Engineer: A phenylalanine on a helix near the C-terminus marks this site on a ketosteroid isomerase-like protein from Streptomonospora.

The target is: MTESASVVESAPPKPPVRATEERTRAFLAALESKDLAQLENTLHPDATLTIPLAPSGDPEPFGRFEGKEQVLGYFRGITEIMARIEFADLRVSVTADAATSFVQAKGNFTTPDDRPYPNVYVLRADWSDGKLIAVEEYANPVTFAKHFGVPIG

The starting 77-residue minibinder is: MKLKVISKARKKDGIYTFDAEDEDGKLYRAFAFATKEDPDRFNKALVFPVDENGEPTNGFFITKRDELSFKDPKEIQ

Co-folded model of the target and the binder:
């Protein structure tokens, strides 16, 4: 007589596109709440993050972080620099294959000196096995440079 | 990575700008943001590699607080 195997309770999988949208929104919420543990859990071990638009106008990326450790280091830096992280007017779009999501948002951010840092964002996020494997962060580099005192041109 | 602060910091509009050097002698330009609690101190900096002309270039990173060796920006002046 075969003993009944223990039943692993699981919900049916969400449609892949809906799951990617939910993961994308959860990623942004983790940034807003500065939840580094959740951000670390979200990242694929081989994750990359690229910031393509430089205040200099050079076509080379303004920033590039390779591997989970460097990407998490970038998130740690951003969450320490910003007093408030809030993505306003948020729109999330997901590709038909559910592998890529795009975020459009305004950044209702402040730095610790209470100065507003309102930038505009498009993020491309690539997902592999439910983990964030690549981010491309597009923001207005002039707004960044003016706020942080970085040279333009 | 540990960076040694090697220049006098300039402060303008709440931002400190200064030079730093890693253990291999590579040079960096740092832009640090004063805190609300103490406008004469900072805990974080945007750090850029420096090109052959001494200008900040791409590939920036953000310091962890304990990666910079200096006492106080005012003492660097």
């Amino acid at each position: 007589m075969t003993e009944s195997a223990s039943v692993v309770e699981s919900a049916p999988p969400k449609p892949p596109v809906r799951a990617t949208e939910e993961r994308t929104r959860a990623f942004l919420a983790a940034l807003e709440s500065k939840d580094l543990a959740q951000l670390e859990n979200t990242l694929h071990p081989d994750a990359t993050l690229t910031i393509p638009l430089a205040p200099s106008g050079d076509p080379e990326p303004f920033g590039r972080f390779e591997g989970k450790e460097q990407v998490l280091g970038y998130f740690r830096g951003i969450t320490e620099i910003m007093a408030r992280i809030e993505f306003a007017d948020l729109r999330v779009s997901v590709t038909a294959d559910a592998a890529t999501s795009f975020v459009q948002a305004k950044g209702n951010f402040t730095t610790p000196d209470d100065r507003p840092y309102p930038n505009v964002y498009v993020l491309r996020a690539d997902w592999s096995d439910g983990k964030l494997i690549a981010v491309e962060e597009y923001a207005n580099p002039v707004t960044f440079a003016k706020h942080f005192g970085v040279p333009i041109g | 990575m540990k960076l040694k602060v090697i220049s006098k910091a300039r402060k303008k509009d709440g931002i400190y700008t200064f030079d730093a050097e890693d253990e291999d002698g590579k040079l960096y330009r740092a832009f640090a943001f004063a805190t609300k609690e103490d406008p004469d101190r900072f805990n974080k900096a945007l750090v850029f590699p420096v090109d052959e002309n001494g200008e900040p270039t791409n590939g920036f990173f953000i310091t962890k607080r304990d990666e910079l060796s200096f006492k106080d920006p005012k003492e660097i002046q």

Analyst: Every structure and outcome here comes from computation, not measurement.

Engineer: The starting design, our first template, has no reliable pose, so the contacts of its Phe31 on strand 3 and Leu46 on strand 4 are unknown. Is the F31M+L46Q variant a weaker or stronger partner?

Analyst: Weaker, by prediction. It has no reliable pose either, so contacts cannot explain why.

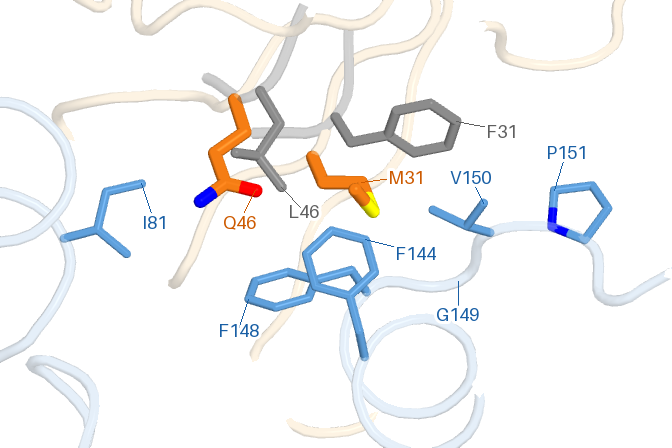
F31M+L46Q is shown with old side chains gray, new ones orange, and target residues, including Phe144, Phe148 and Val150, blue. Only one of the repeated predictions is pictured each time, with dashes for its possible hydrogen bonds; the text follows the consensus of the predictions, so the two can differ.

Engineer: Binder Phe33, on strand 3, likewise has no known contacts. Does F33L+L46N make a better binder?

Analyst: No, a worse one is predicted. Its placement stays uncertain, and neither change can be blamed alone.

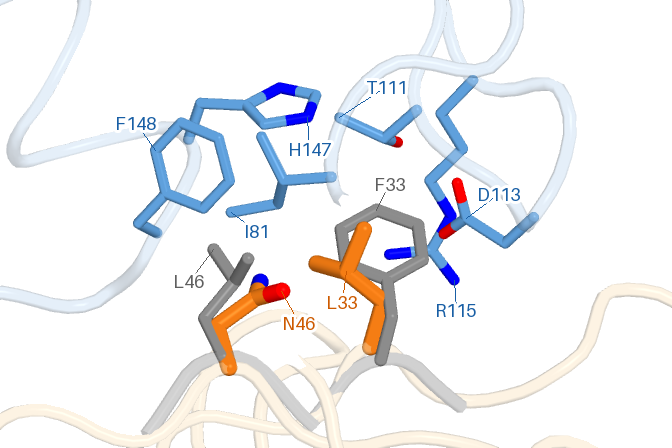
F33L+L46N appears near target Ile81, Thr111 and Phe148, with the old binder laid onto the new pose.

Engineer: If that same phenylalanine alone changes, as F33I, would you call the result stronger or weaker?

Analyst: Far stronger in the model, and it becomes the template. A definite pose emerges, with Ile33 against target Thr111, Asp113 and Phe148. The smaller, branched side chain probably fits where a ring does not.

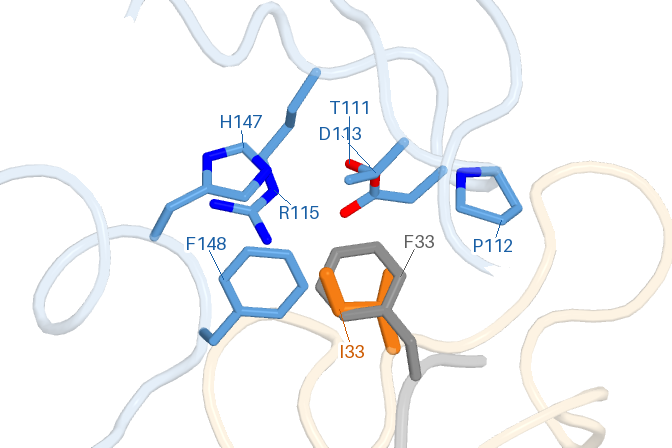
F33I is shown among target Thr111, Asp113 and Phe148.

Engineer: After I33Y puts a ring back among those three target residues, how well does it bind?

Analyst: Much less well, the prediction says. Tyr33 keeps target Thr111 and Phe148, reaches Ile81 and Pro112, and hydrogen-bonds to His147. Contacts form elsewhere too, but binder Phe31 leaves target Gly149 and Pro151, and binder Lys36 loses its backbone bond to target Pro112. The ring seems to shift the whole interface.

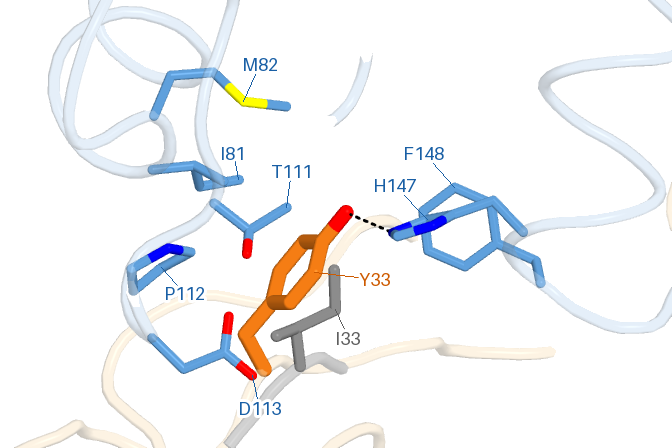
I33Y is shown with target Thr111, Pro112, His147 and Phe148.

Engineer: The template's Phe31 rests on target Gly149, Val150 and Pro151. Is F31V a weaker or stronger partner?

Analyst: Weaker, as modelled. Val31 touches only target Phe148, and binder Asn58 loses its hydrogen bond to target Asp58. Valine is probably too short to cover the loop.

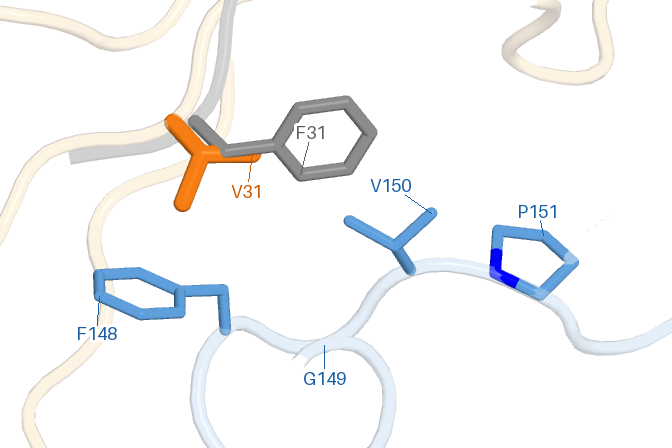
F31V is shown beside target Phe148 through Pro151.

Engineer: Binder Phe48, on strand 4, meets target Phe62, Phe144 and Val150. Does F48V improve binding?

Analyst: No, predicted binding worsens. Val48 holds no lasting contact, and the binder's Asn58 hydrogen bond goes too. Reaching this hydrophobic patch seems to take a larger side chain.

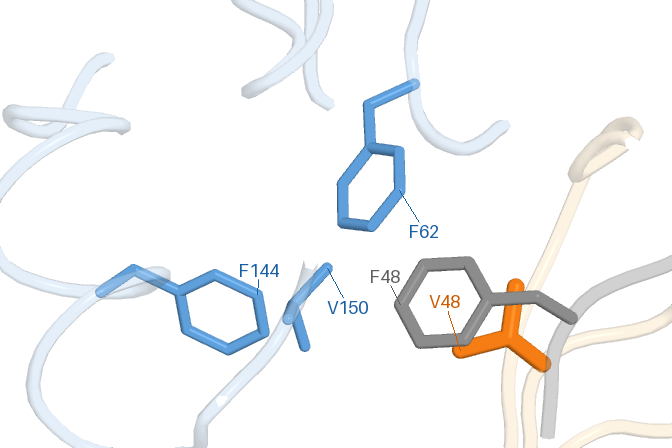
F48V faces target Phe62, Phe144 and Val150.

Engineer: Binder Leu46 nestles against target Ile81, Phe144 and Phe148. Would you call L46P stronger or weaker?

Analyst: Far weaker, by computation. Pro46 misses target Phe144, and binder Lys36 and Asn58 lose hydrogen bonds. Proline lacks a backbone NH and may distort the strand.

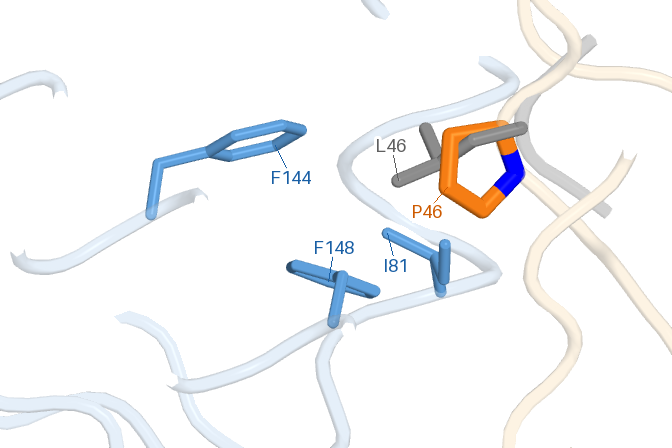
L46P is shown against target Ile81, Phe144 and Phe148.

Engineer: Binder Ala34, in a loop, only grazes target Pro112 and Asp113. After A34S+F48H, which also changes the ring on the hydrophobic patch, how well does it bind?

Analyst: Much less well, we should expect. No dependable pose remains. Histidine may be too polar for the patch, though the serine could contribute.

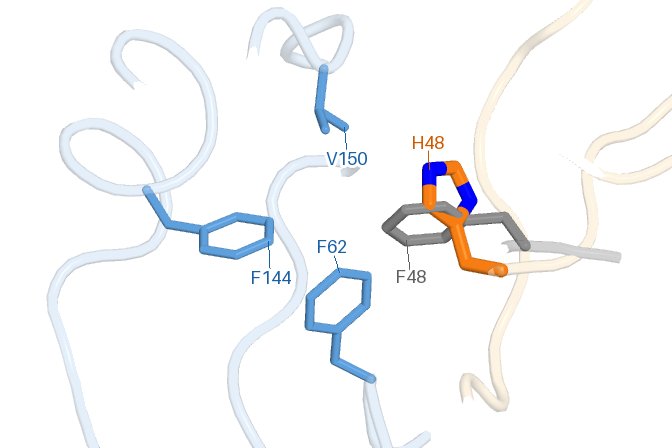
F48H is shown with target Phe62, Phe144 and Val150.

Engineer: F48Y only adds a hydroxyl to the ring on that patch. Is it a weaker or stronger partner?

Analyst: Far weaker, the model suggests, with no settled pose. The hydroxyl may crowd the patch or be buried without a hydrogen-bond partner.

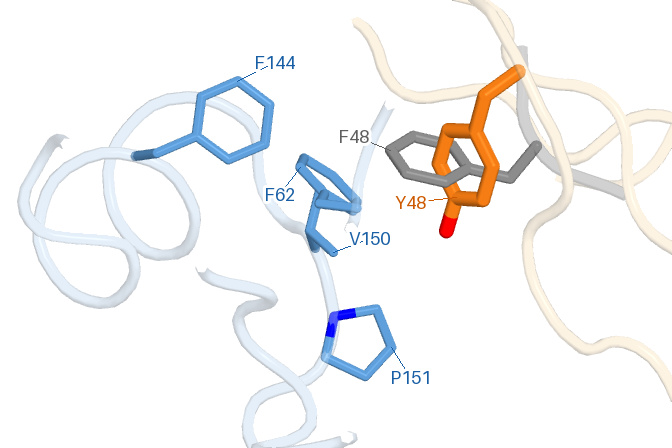
F48Y is shown near target Phe62, Phe144, Val150 and Pro151.

Engineer: The binder's loop residue Lys36 bonds to the backbone of target Pro112, touches Asp113 and forms a salt bridge with Asp114. Does K36I+F48P, which also removes that ring, make a better binder?

Analyst: No, a far worse one by prediction, with no clear placement. Losing the charge, losing the ring and putting proline in a strand could each hurt.

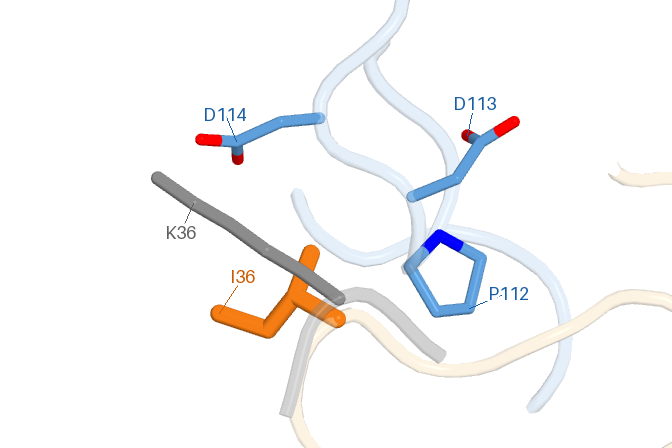
K36I appears beside target Pro112, Asp113 and Asp114, with the variant laid onto the template's pose.

Engineer: Binder Leu27, on strand 3, makes no stable contact, while its loop residue Pro56 touches target Pro151. Would L27K+P56L be stronger or weaker?

Analyst: Neither; predicted binding is comparable, so the template stays. Lys27 finds no steady partner and Leu56 still meets target Pro151, apparently serving as well as proline.

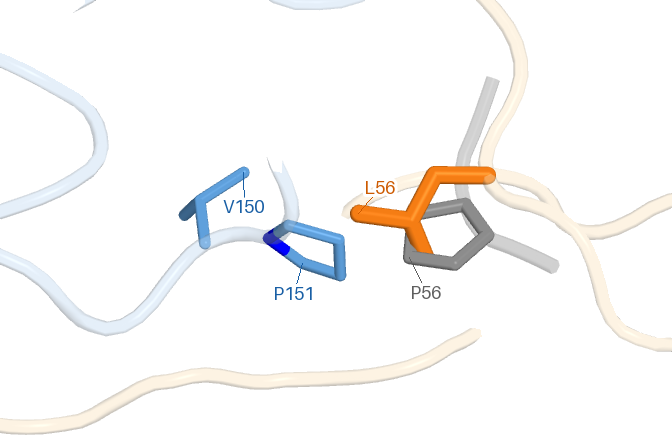
P56L is shown beside target Val150 and Pro151.

Engineer: After L46R replaces the leucine against target Ile81, Phe144 and Phe148, how well does it bind?

Analyst: Far less well, as computed, and the pose becomes uncertain. Burying a long, charged side chain among hydrophobic ones is probably costly.

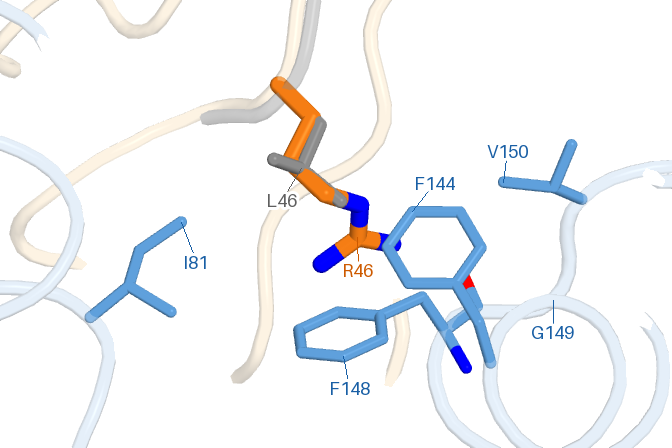
L46R appears near target Ile81, Phe144 and Phe148, with the variant laid onto the template's pose.

Engineer: I33W+K36F replaces both the isoleucine against target Thr111 and Phe148 and the lysine paired with target Asp114. Is it a weaker or stronger partner?

Analyst: Much weaker in the prediction, without a trustworthy pose. Tryptophan may be too bulky, and phenylalanine cannot form the salt bridge, but their effects are not separable.

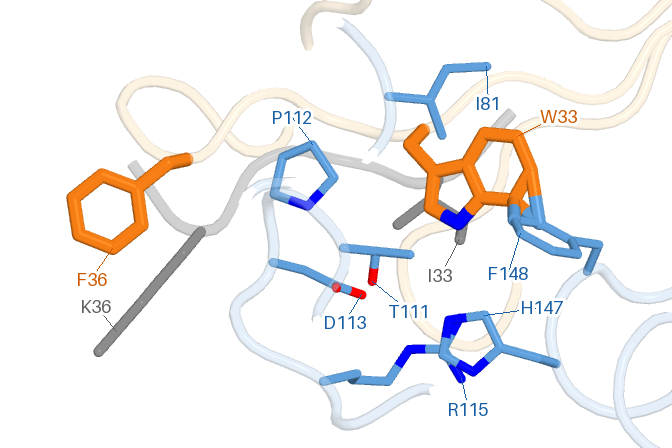
I33W+K36F is shown with target Thr111, Pro112, Asp113 and Phe148.

Engineer: Does A34I+P56S, at the binder loop positions that brush target Pro112 and Asp113 and touch Pro151, improve binding?

Analyst: No, modelled binding is far worse. There is no reliable pose to explain it, though isoleucine might crowd the target loop, or serine give up a nonpolar contact.

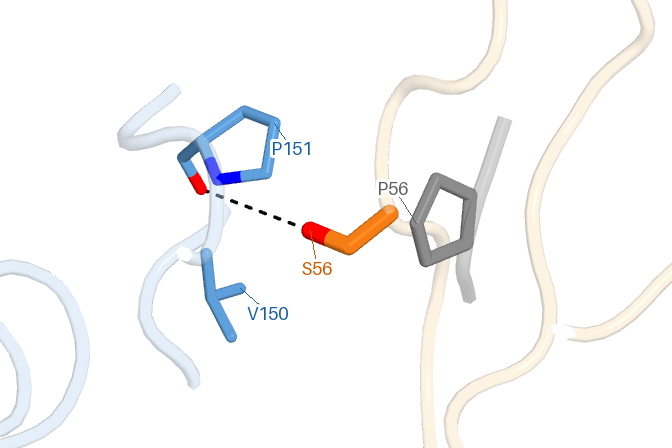
P56S is shown next to target Val150 and Pro151.

Engineer: Back at binder Ile33, against target Thr111, Asp113 and Phe148, would you call I33M stronger or weaker?

Analyst: Neither; it is predicted to be comparable, and isoleucine stays. Met33 keeps the same partners, which suggests this spot accepts a medium-sized, nonaromatic side chain.

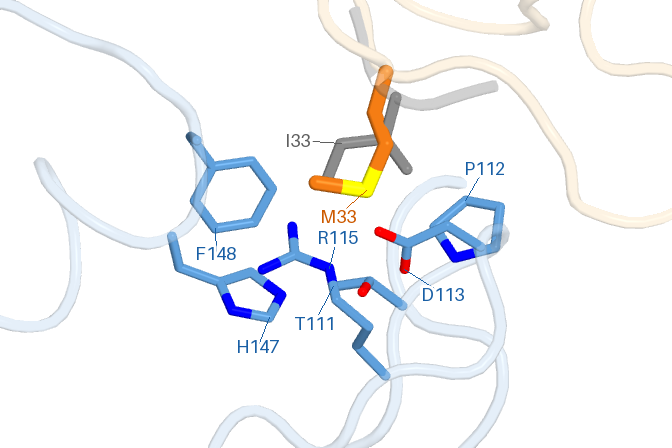
I33M is shown among target Thr111, Asp113 and Phe148.

Engineer: Binder Lys64, on strand 5, has no persistent target contact. After K64S, how well does it bind?

Analyst: Better than before, by prediction, and K64S joins the template. Ser64 has no steady partner either, so contacts do not explain the gain.

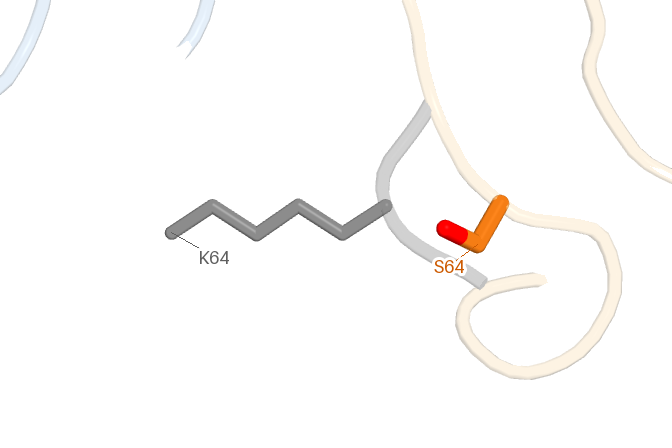
K64S is shown with no target residue close enough to draw.

Engineer: The binder's loop residue Gly14 has no regular contact, while its Lys44, on strand 4, touches target Ile81 and forms a salt bridge with Glu80. Is G14N+K44Y a weaker or stronger partner?

Analyst: Stronger, as modelled, and both changes are carried forward. Asn14 hydrogen-bonds to target Asp113, and Tyr44 lies against target Glu80 without the salt bridge. Either the new bond or the ring's packing could be responsible.

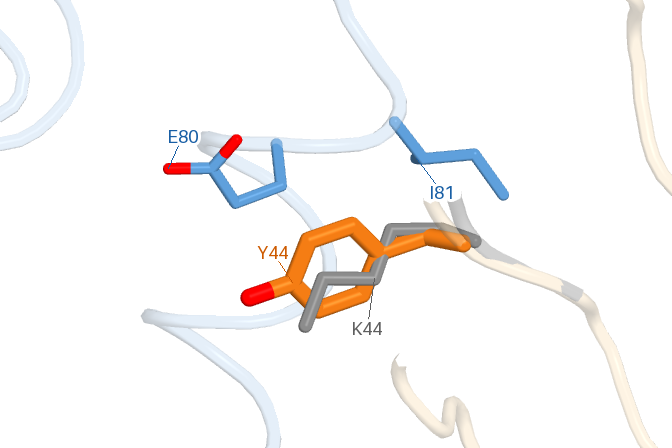
K44Y is shown beside target Glu80 and Ile81.

Engineer: Binder Tyr16, on strand 2, makes no lasting contact, and its Ile62, on strand 5, lies along target Tyr74, Gly77 and Ile78. Does Y16F+I62F make a better binder?

Analyst: No, the prediction is about the same, so the template stands. Phe16 stays unengaged. The binder's new Phe62 adds target Ile81, and its Tyr44 reaches target Gly77, without evident benefit.

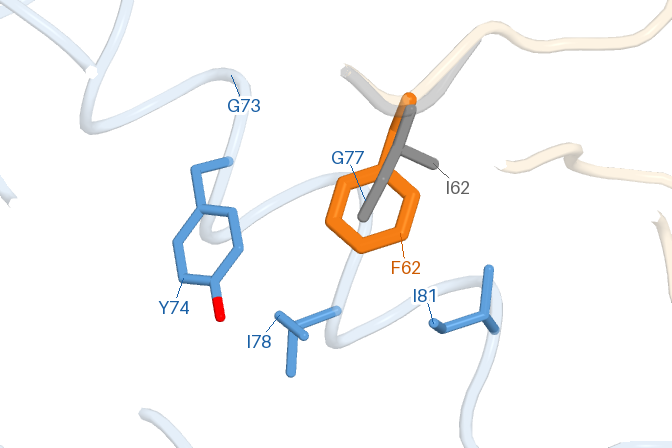
I62F is shown along target Tyr74, Gly77, Ile78 and Ile81.

Engineer: Y44A+I62F pairs that change along the target helix with removing the ring on target Glu80. Would you call it stronger or weaker?

Analyst: Neither; computed binding is comparable, and the template is kept. Ala44 still touches target Glu80, and binder Phe62 again adds target Ile81. Binder Ala34 and Ser64 gain hydrogen bonds to target Asp113 and Glu80 respectively, while binder Asn14 loses its own. Gains and losses may cancel.

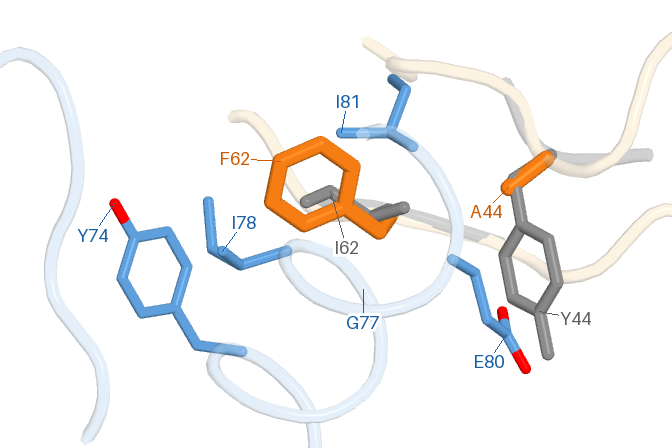
Y44A+I62F is shown with target Tyr74, Ile78, Glu80 and Ile81.

Engineer: Which design is best overall?

Analyst: The one carrying G14N+F33I+K44Y+K64S, predicted to bind far better than the start, with a confidently modelled interface: MKLKVISKARKKDNIYTFDAEDEDGKLYRAFAIATKEDPDRFNYALVFPVDENGEPTNGFFITSRDELSFKDPKEIQ

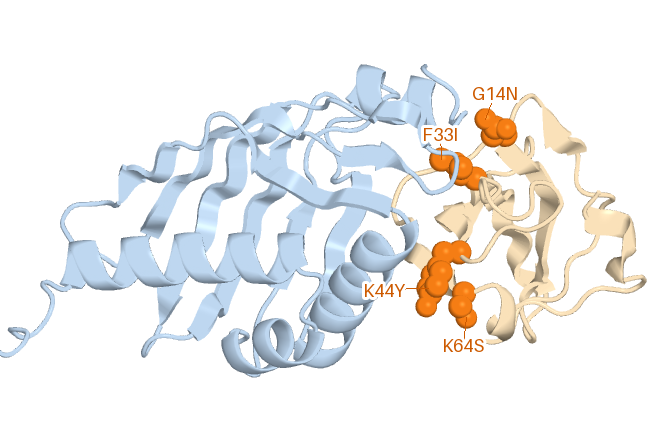
The final complex shows the target in pale blue and the binder in pale orange, with side chains changed from the start as orange spheres.

Engineer: What does this target want from a binder?

Analyst: The predictions favor a closely fitted hydrophobic center. On the binder, that means isoleucine or methionine at 33 against target Thr111 and Phe148, phenylalanine at 31 over target Gly149 to Pro151, leucine at 46 against target Phe144 and Phe148, and phenylalanine at 48 against target Phe62 and Val150.

Around it, the favored design sets its Asn14, Lys36 and Asn58 against target Asp113, Asp114 and Asp58 respectively, and its hydrophobic Phe60 and Ile62 against target Tyr74. Binder positions 44 and 62 seem more tolerant, and serine is preferred to lysine at 64. The predictions argue against aromatic rings at 33, shrinking 31 or 48, and polar groups, charge or proline at 46 or 48.